# Redesigning a helical minibinder against an HTH cro/C1-type protein

Let's begin with a leucine. It sits in a loop near the start of our target, an HTH cro/C1-type domain-containing protein from Pseudomonadota, and every helix of our 85-residue minibinder reaches toward it.

Here is the target: MHLRLIMEIHDKIRVMREINQWSQEDMAEKLDMSPTGYAKIEHGKTNLTIEKLKQIAQIFNIDVVELIASQDKSFFFSIGDNTNNHNYIVPNQALAMENEKLRLLLEAKENEIGALKEIITLLKSQAK

And here is the starting binder: NEEIIKIVLQIAEVGEKMIEEKKKGGDVSELIDAINDLLDKLEEPIENNPELDPEVKRKLLKAIFRLIMSIQAKLFIIEEELENQ

Predicted starting complex, target first:
């Protein structure tokens, strides 16, 4: 397995499936889609919606922010703008966007701390 | 296991330096390379360690992957902030 700091979303999905030791057919069943449709996702040949990415993150039991952080910045706009279902005026829209970006950054920092704590716990408990 | 913990903490430390450098608008290419070199150093003590229980190895790999995804997420959130200034 080859881990890199900068990975495309489709490579993250493939690596996470491999870590779980699931087949592409297993993953397709979990997503209620055809094996061919899933294979296109892992090869980067499908445009993934935010809804599908949330579904995939739930299956892997990870935060969708961890999955979406990629070179394609359009997904960050989709996470950060969760108010598009309402046509009302939001006072201080620039401040609201800054607050959302700060919330995403805090979430990423919390996930980092959680991962570090889990790594340390796993290595200290390996006496089994 | 002390070796694995040490490398993981170094990844987190370099990650923090990378985030601070990115906030300044600096070039983070060398820091990205340093993190990737540290990730390469984890391959032997984890993948080729017969003393690690297979289930612990799987959970460890998942946690390390979540760590680097979280660091990557912070980098791209900061980059988005800089583009809007």
């Amino acid at each position: 397995m080859h881990l890199r700091l900068i990975m495309e979303i489709h490579d993250k999905i493939r690596v996470m499936r491999e870590i779980n030791q699931w087949s592409q057919e297993d993953m397709a069943e979990k997503l209620d889609m055809s094996p061919t449709g899933y294979a296109k996702i892992e090869h980067g040949k499908t445009n993934l919606t935010i809804e599908k990415l949330k579904q995939i993150a739930q299956i892997f039991n990870i935060d969708v922010v961890e999955l979406i952080a990629s070179q394609d910045k359009s997904f960050f706009f989709s996470i950060g703008d969760n108010t598009n279902n309402h046509n009302y005026i939001v006072p201080n829209q620039a401040l609201a966007m800054e607050n959302e970006k700060l919330r995403l950054l805090l979430e990423a920092k919390e996930n980092e701390i959680g991962a570090l704590k889990e790594i340390i716990t796993l290595l200290k408990s390996q006496a089994k | 296991n002390e070796e694995i913990i040490k490398i993981v903490l170094q990844i987190a430390e370099v990650g923090e330096k990378m985030i601070e450098e990115k906030k300044k608008g600096g070039d983070v290419s060398e820091l990205i390379d340093a993190i990737n070199d540290l990730l390469d150093k984890l391959e032997e003590p984890i993948e080729n360690n017969p003393e690690l229980d297979p289930e612990v190895k799987r959970k460890l790999l998942k946690a390390i992957f979540r760590l680097i995804m979280s660091i990557q997420a912070k980098l791209f959130i900061i980059e988005e902030e800089l583009e809007n200034q």

That leucine is target Leu5. The binder's third helix also crosses a helical patch around target Lys12 and Ile19, and runs along a long target helix that carries Leu105, Glu112 and Ile119. Every structure I describe, and every gain, loss or tie, is a computed estimate rather than a measurement. In each round, a script makes a swap or two in the baseline, our best design so far, and we compare the result with it.

## Round 1: K59L and R66H

We start on the binder's third helix. Lys59 rests against target Leu122, while Arg66 touches target Ile62 and forms salt bridges with Glu66 and Glu118. With leucine and histidine in their places, predicted affinity is about the same, so the baseline stays.

Leu59 keeps the Leu122 contact. His66 gives up the salt bridges, but hydrogen-bonds to target Glu66 and touches Ala115, which may compensate. With both swaps made together, we can't separate their effects.

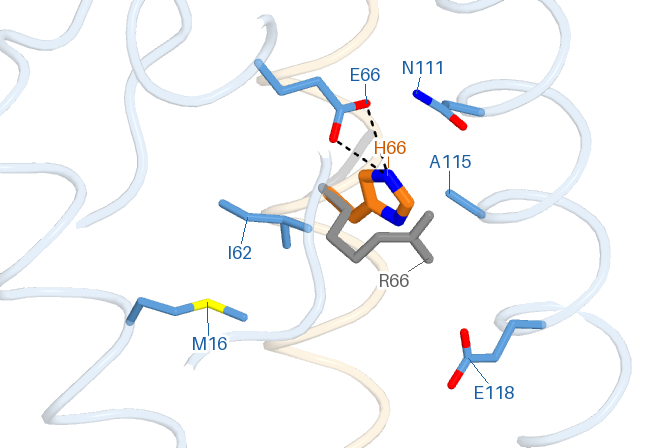
R66H near target Glu66, Ala115 and Glu118, with the old side chain in gray, the new one in orange and target residues in blue. The close-ups each come from a single predicted structure, whose polar contacts are dashed; some don't hold up in repeat predictions, and the text doesn't count them.

## Round 2: N36W and I68K

On the second helix, binder Asn36 lies against target Arg4 and hydrogen-bonds to the backbone of Leu5. Binder Ile68, on the third, only grazes that loop. We put in tryptophan and lysine, and the modelled interaction holds level. Neither swap is kept.

Trp36 loses the hydrogen bond but lies against both Arg4 and Leu5, and Lys68 just brushes target Met7. Added packing may be making up for the lost polar contact.

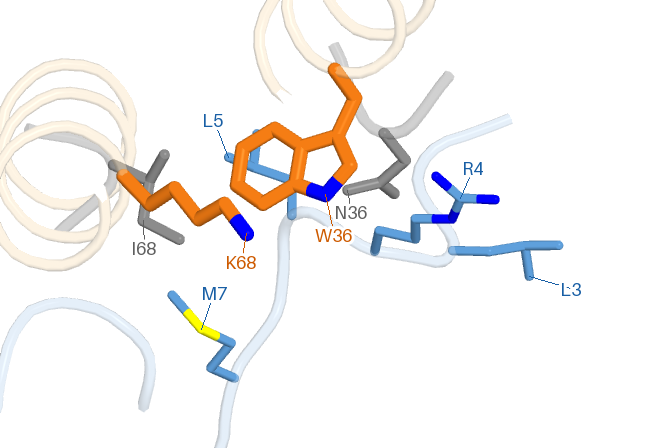
N36W and I68K beside target Leu3, Arg4, Leu5 and Met7.

## Round 3: E81M

Now go to the far end of the third helix, where binder Glu81 sits close to another negative charge, target Glu98. Make it methionine, and predicted affinity increases. This becomes our baseline.

Met81 settles against target Lys101 and Leu102, and binder Ile77 now reaches Lys101 too. The swap probably helps twice over: it removes a repulsion, and it offers a flexible, greasy side chain to a leucine and to the hydrocarbon stem of a lysine.

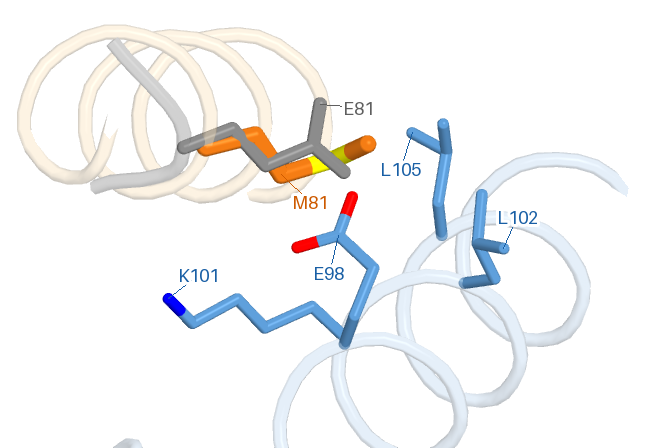
E81M among target Glu98, Lys101, Leu102 and Leu105.

## Round 4: K74R and F76A

Binder Lys74 stretches across target Leu105, Ala108 and Lys109 and makes a salt bridge with Glu112. Nearby on the same helix, binder Phe76 touches target Ile6, Ala69, Ser70, Gln71, Lys73 and the target's own Phe76. With arginine and alanine there, the modelled interaction gets stronger, and we carry both forward.

Arg74 keeps the lysine's contacts, though its charge lies near target Lys109, which now pairs with binder Glu16. Ala76 touches only target Ser70 and Phe76. Perhaps arginine suits Glu112 better, or perhaps the ring was crowding its neighbours. We can't credit either swap alone.

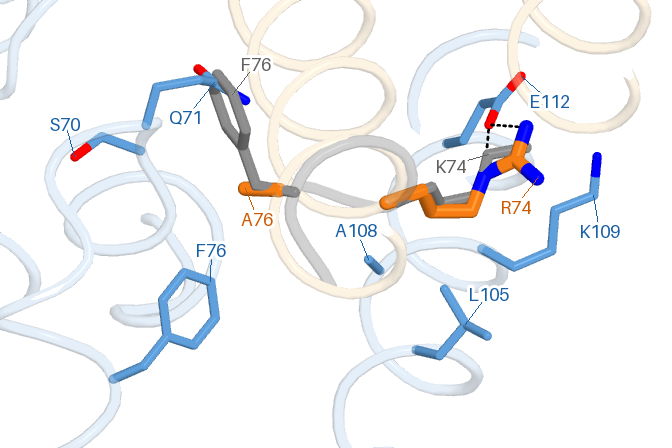
K74R and F76A with target Ser70, Phe76, Leu105, Lys109 and Glu112.

## Round 5: L39T

Back on the second helix, binder Leu39 leans against target Leu3 and Arg4. What does threonine do here? It increases predicted affinity, and it joins the baseline.

Thr39 hydrogen-bonds to the backbone of Leu3. A loop often leaves backbone groups free to pair, so a short side chain with a hydroxyl plausibly fits better than a purely greasy one. Elsewhere, binder Gln72 regains a hydrogen bond to target Lys12 that it lost in the previous round.

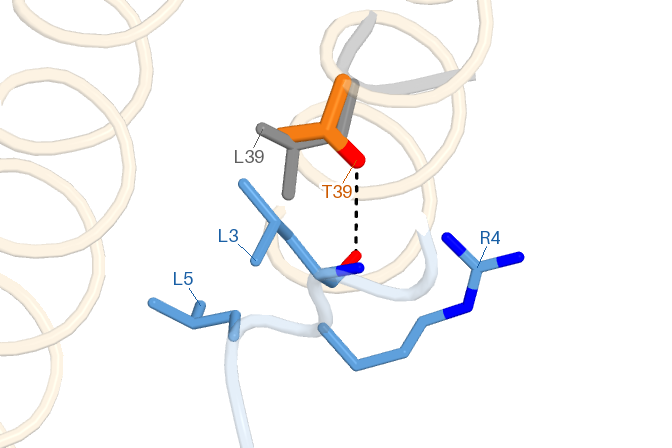
L39T beside target Leu3, Arg4 and Leu5.

## Round 6: R74D

Binder Arg74, remember, lies over target Leu105, Ala108 and Lys109 and pairs with Glu112. Reversing its charge with aspartate makes the modelled interaction much weaker, so arginine stays.

Asp74 does find a salt bridge, with target Lys109. But it loses Ala108 and puts a negative charge beside Glu112. Since lysine and arginine both serve here, I infer that the position needs a long, positive side chain. Notice that a new salt bridge is no guarantee of a better design.

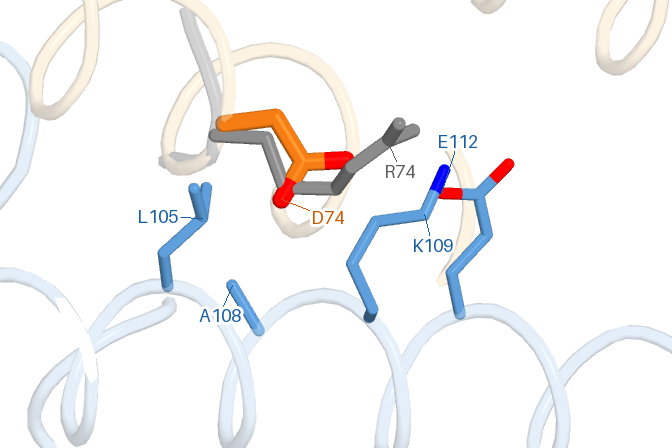
R74D with target Leu105, Ala108, Lys109 and Glu112.

## Round 7: R66K

Binder Arg66 now touches target Ile62 and Ala115 while bridging Glu66 and Glu118. Lysine offers the same charge on a different tip. Predicted affinity decreases sharply, and we keep the arginine.

Lys66 holds on to Ile62 alone, and both salt bridges are gone. Recall that histidine, alongside K59L, kept a hydrogen bond to target Glu66 and touched Ala115. So what seems to matter is actually engaging those residues, as arginine's broad guanidinium group can, more than simply carrying a charge.

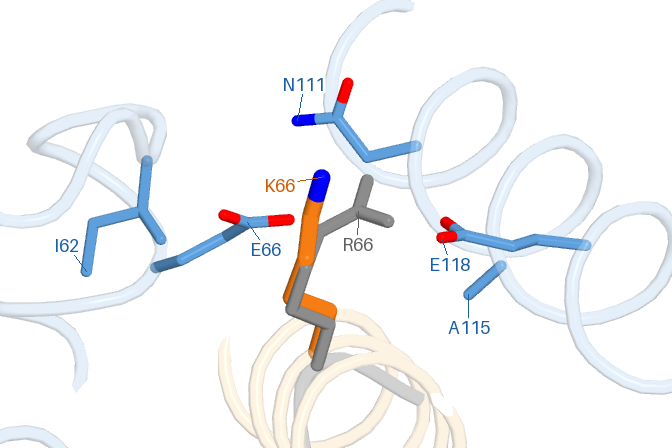
R66K with target Ile62, Glu66, Ala115 and Glu118.

## Round 8: N36Y

We return to binder Asn36, with its contact to target Arg4 and its hydrogen bond to the Leu5 backbone, and try tyrosine. The modelled interaction is essentially unchanged, and so is the baseline.

Tyr36 lies against Arg4 and hydrogen-bonds to it, while binder Asp40 loses its salt bridge to that arginine. It looks like an even trade, much as with tryptophan.

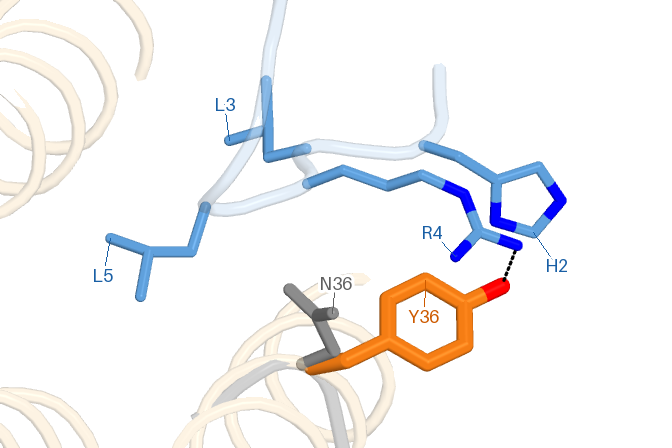
N36Y beside target His2, Leu3, Arg4 and Leu5.

## Round 9: M18Y

Binder Met18 reaches from the first helix to touch target Leu5. With tyrosine in its place, we see a large decrease in predicted affinity. The swap is dropped.

Tyr18 still touches Leu5, so look at the neighbours. Binder Ile32 loses both Leu5 and Ile6, and binder Gln72 loses its hydrogen bond to target Lys12. A rigid ring probably disturbs a snug pocket that methionine can bend to fit.

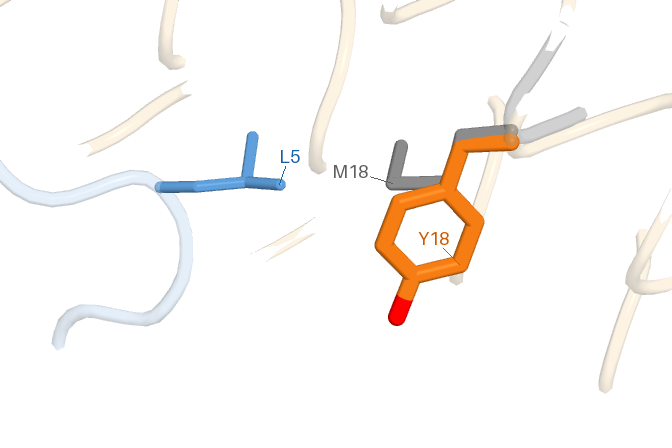
M18Y next to target Leu5.

## Round 10: I32W and M69K

Binder Ile32, on the second helix, touches target Leu5 and Ile6. Binder Met69, on the third, lies against target Lys12 and Glu66. They become tryptophan and lysine, and the modelled interaction weakens greatly. We keep neither.

Trp32 retains only Leu5, and binder Met18 loses its contact with that leucine. Lys69 leaves both of methionine's partners and merely skims target Ala69. The cause could be crowding around Leu5, a positive charge placed near Lys12, or both.

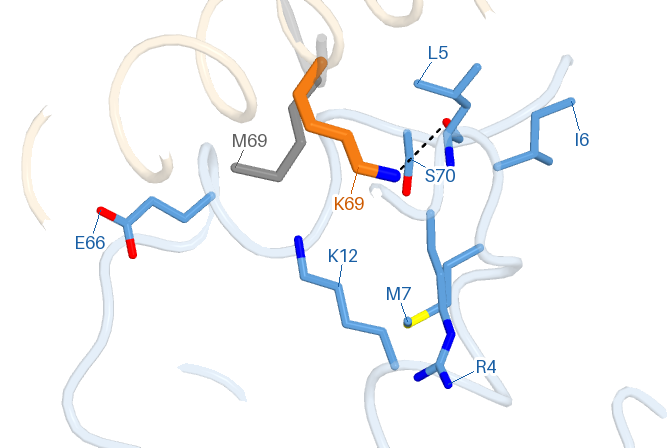
M69K with target Met7, Lys12, Glu66 and Ser70.

## Round 11: R58Y

Early in the third helix, binder Arg58 rests on target Ile19. A swap to tyrosine leaves predicted affinity about where it was, and the baseline stands.

Tyr58 exchanges Ile19 for target Gln21, touching it and making a hydrogen bond. Binder Thr39, meanwhile, loses its bond to the Leu3 backbone. The gains and losses may simply cancel.

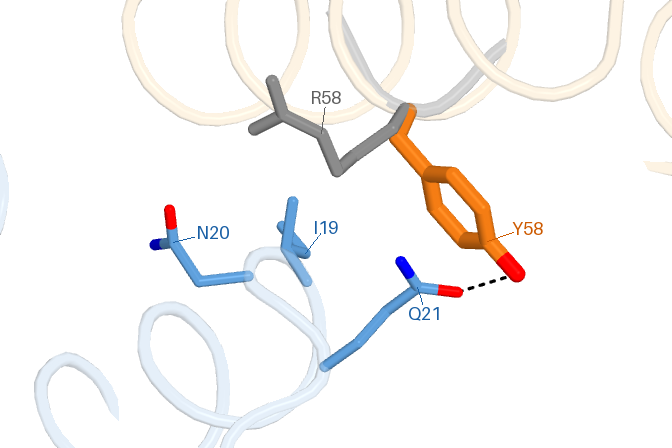
R58Y near target Ile19, Asn20 and Gln21.

## Round 12: K59I

Next door is binder Lys59, against target Leu122. This time it becomes isoleucine, with no real change in the modelled interaction. Lysine remains.

Ile59 touches the same leucine, as Leu59 did earlier. Apparently a stretch of hydrocarbon is enough here, and lysine's stem already supplies it.

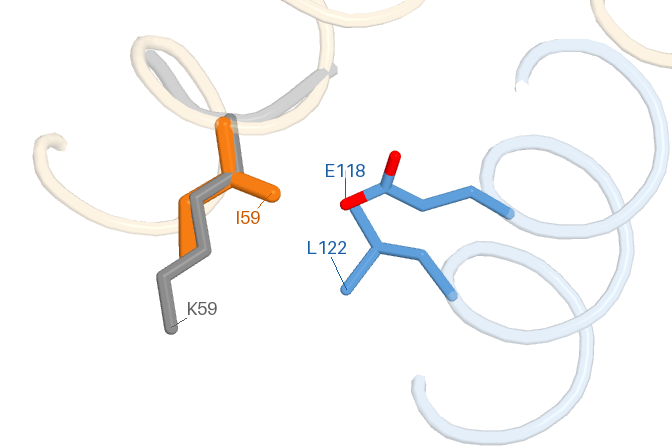
K59I near target Glu118 and Leu122.

## Round 13: E47Q and N84G

Binder Glu47, on the second helix, has no lasting contact with the target, and binder Asn84, near the chain's end, only brushes target Lys101. With glutamine and glycine, predicted affinity holds steady, and we leave the baseline alone.

Neither new residue keeps in touch with the target, so there is presumably little to gain or lose.

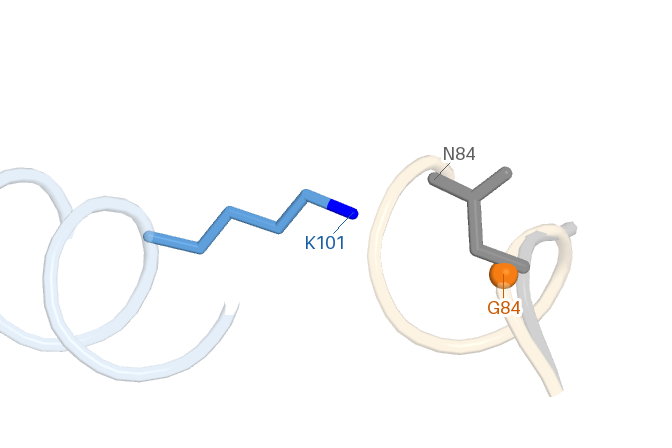
N84G near target Lys101.

## Round 14: R58Q

Take binder Arg58 again, on target Ile19, and make it glutamine. The modelled interaction is about as strong as before, so this swap isn't carried forward.

Gln58 stays against Ile19 and hydrogen-bonds to its backbone, while binder Thr39 trades its hydrogen bond to target Leu3 for simple contact. With arginine, tyrosine and glutamine all comparable, position 58 looks permissive.

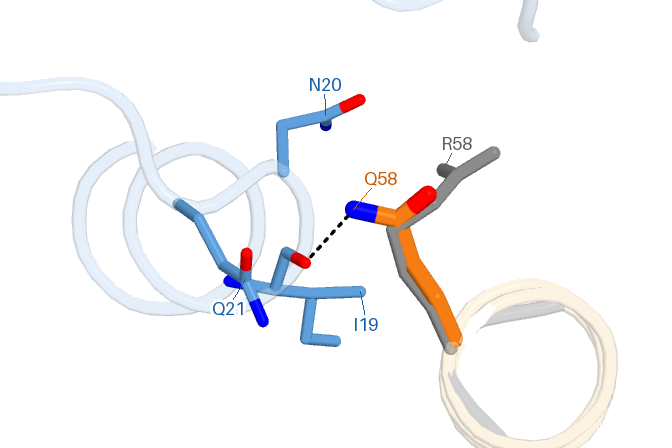
R58Q near target Ile19, Asn20 and Gln21.

## Round 15: I77L

Binder Ile77, late in the third helix, nestles among target Ile68, Phe76, Lys101, Leu104 and Leu105. Moving its branch point to make leucine has no appreciable effect on predicted affinity. We stay with isoleucine.

Leu77 keeps all those partners except Lys101. This largely hydrophobic pocket seems to accept either shape.

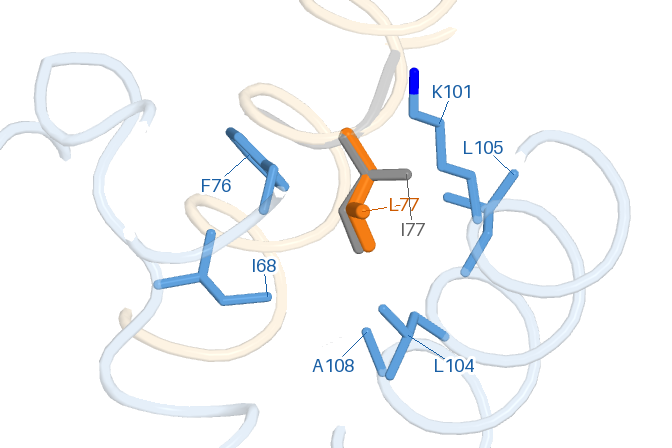
I77L among target Ile68, Phe76, Lys101, Leu104 and Leu105.

## Round 16: Q72M

Binder Gln72, on the third helix, lies along target Leu5, Ile6 and Met7, hydrogen-bonding to the Met7 backbone and to Lys12. Methionine is similar in size but has no amide. With it, the modelled interaction becomes far weaker, and glutamine stays.

Met72 still touches Leu5 and Ile6, and adds target Ala69 and Ser70. But both hydrogen bonds vanish, and binder Phe65 loses target Met7. The amide likely anchors this loop in a way that extra packing can't replace.

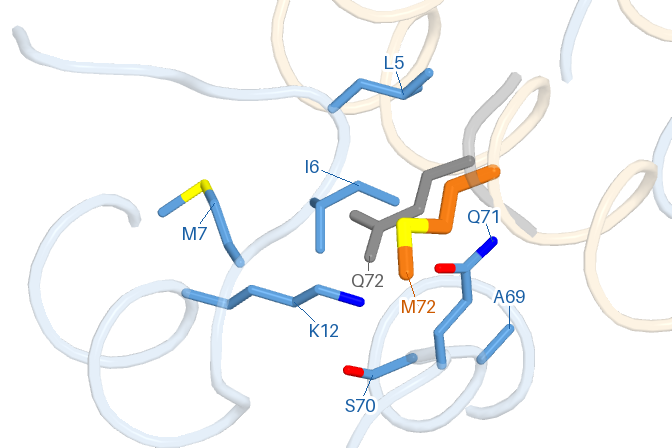
Q72M with target Leu5, Ile6, Met7, Lys12, Ala69 and Ser70.

## The resulting design

Our best design is the one from round 5, carrying L39T, K74R, F76A and E81M. Its predicted affinity is far higher than the starting binder's, and its interface is modelled with confidence.

Here is its sequence: NEEIIKIVLQIAEVGEKMIEEKKKGGDVSELIDAINDLTDKLEEPIENNPELDPEVKRKLLKAIFRLIMSIQARLAIIEEMLENQ

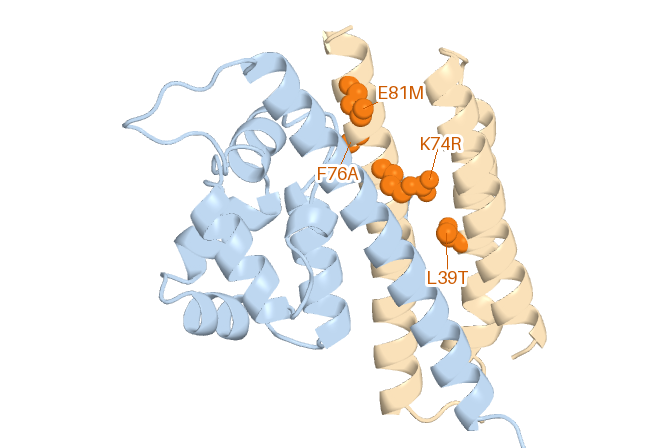
The whole final complex, with the target in pale blue, the binder in pale orange and the side chains that differ from the start as orange spheres.

## What this target wants

So what do the predictions favor? Around target Leu5, they favor a close-fitting nonpolar pocket, with binder Met18 and Ile32, plus polar partners for the loop: Thr39 for the Leu3 backbone, and Gln72 for the Met7 backbone and Lys12.

Along the long target helix, they favor binder Arg66 between target Glu66 and Glu118, and a long positive side chain at binder position 74, facing Glu112. Farther along, they favor isoleucine or leucine at 77 and methionine at 81. Alanine at 76 is supported only together with Arg74. Binder Phe65 and the hydrophobic residues facing target Ile119 and Leu123 also form part of the modelled interface, though no swap tests them. Binder positions 36, 58 and 59 appear to leave room for choice.

And what do the predictions steer us away from? Avoid acids at binder positions 74 and 81, where they face target glutamates, and tyrosine at 18. Avoid the pairing of Trp32 with Lys69. And be wary of look-alikes, such as lysine at 66 or methionine at 72, that keep the charge or the size but lose the specific polar contacts.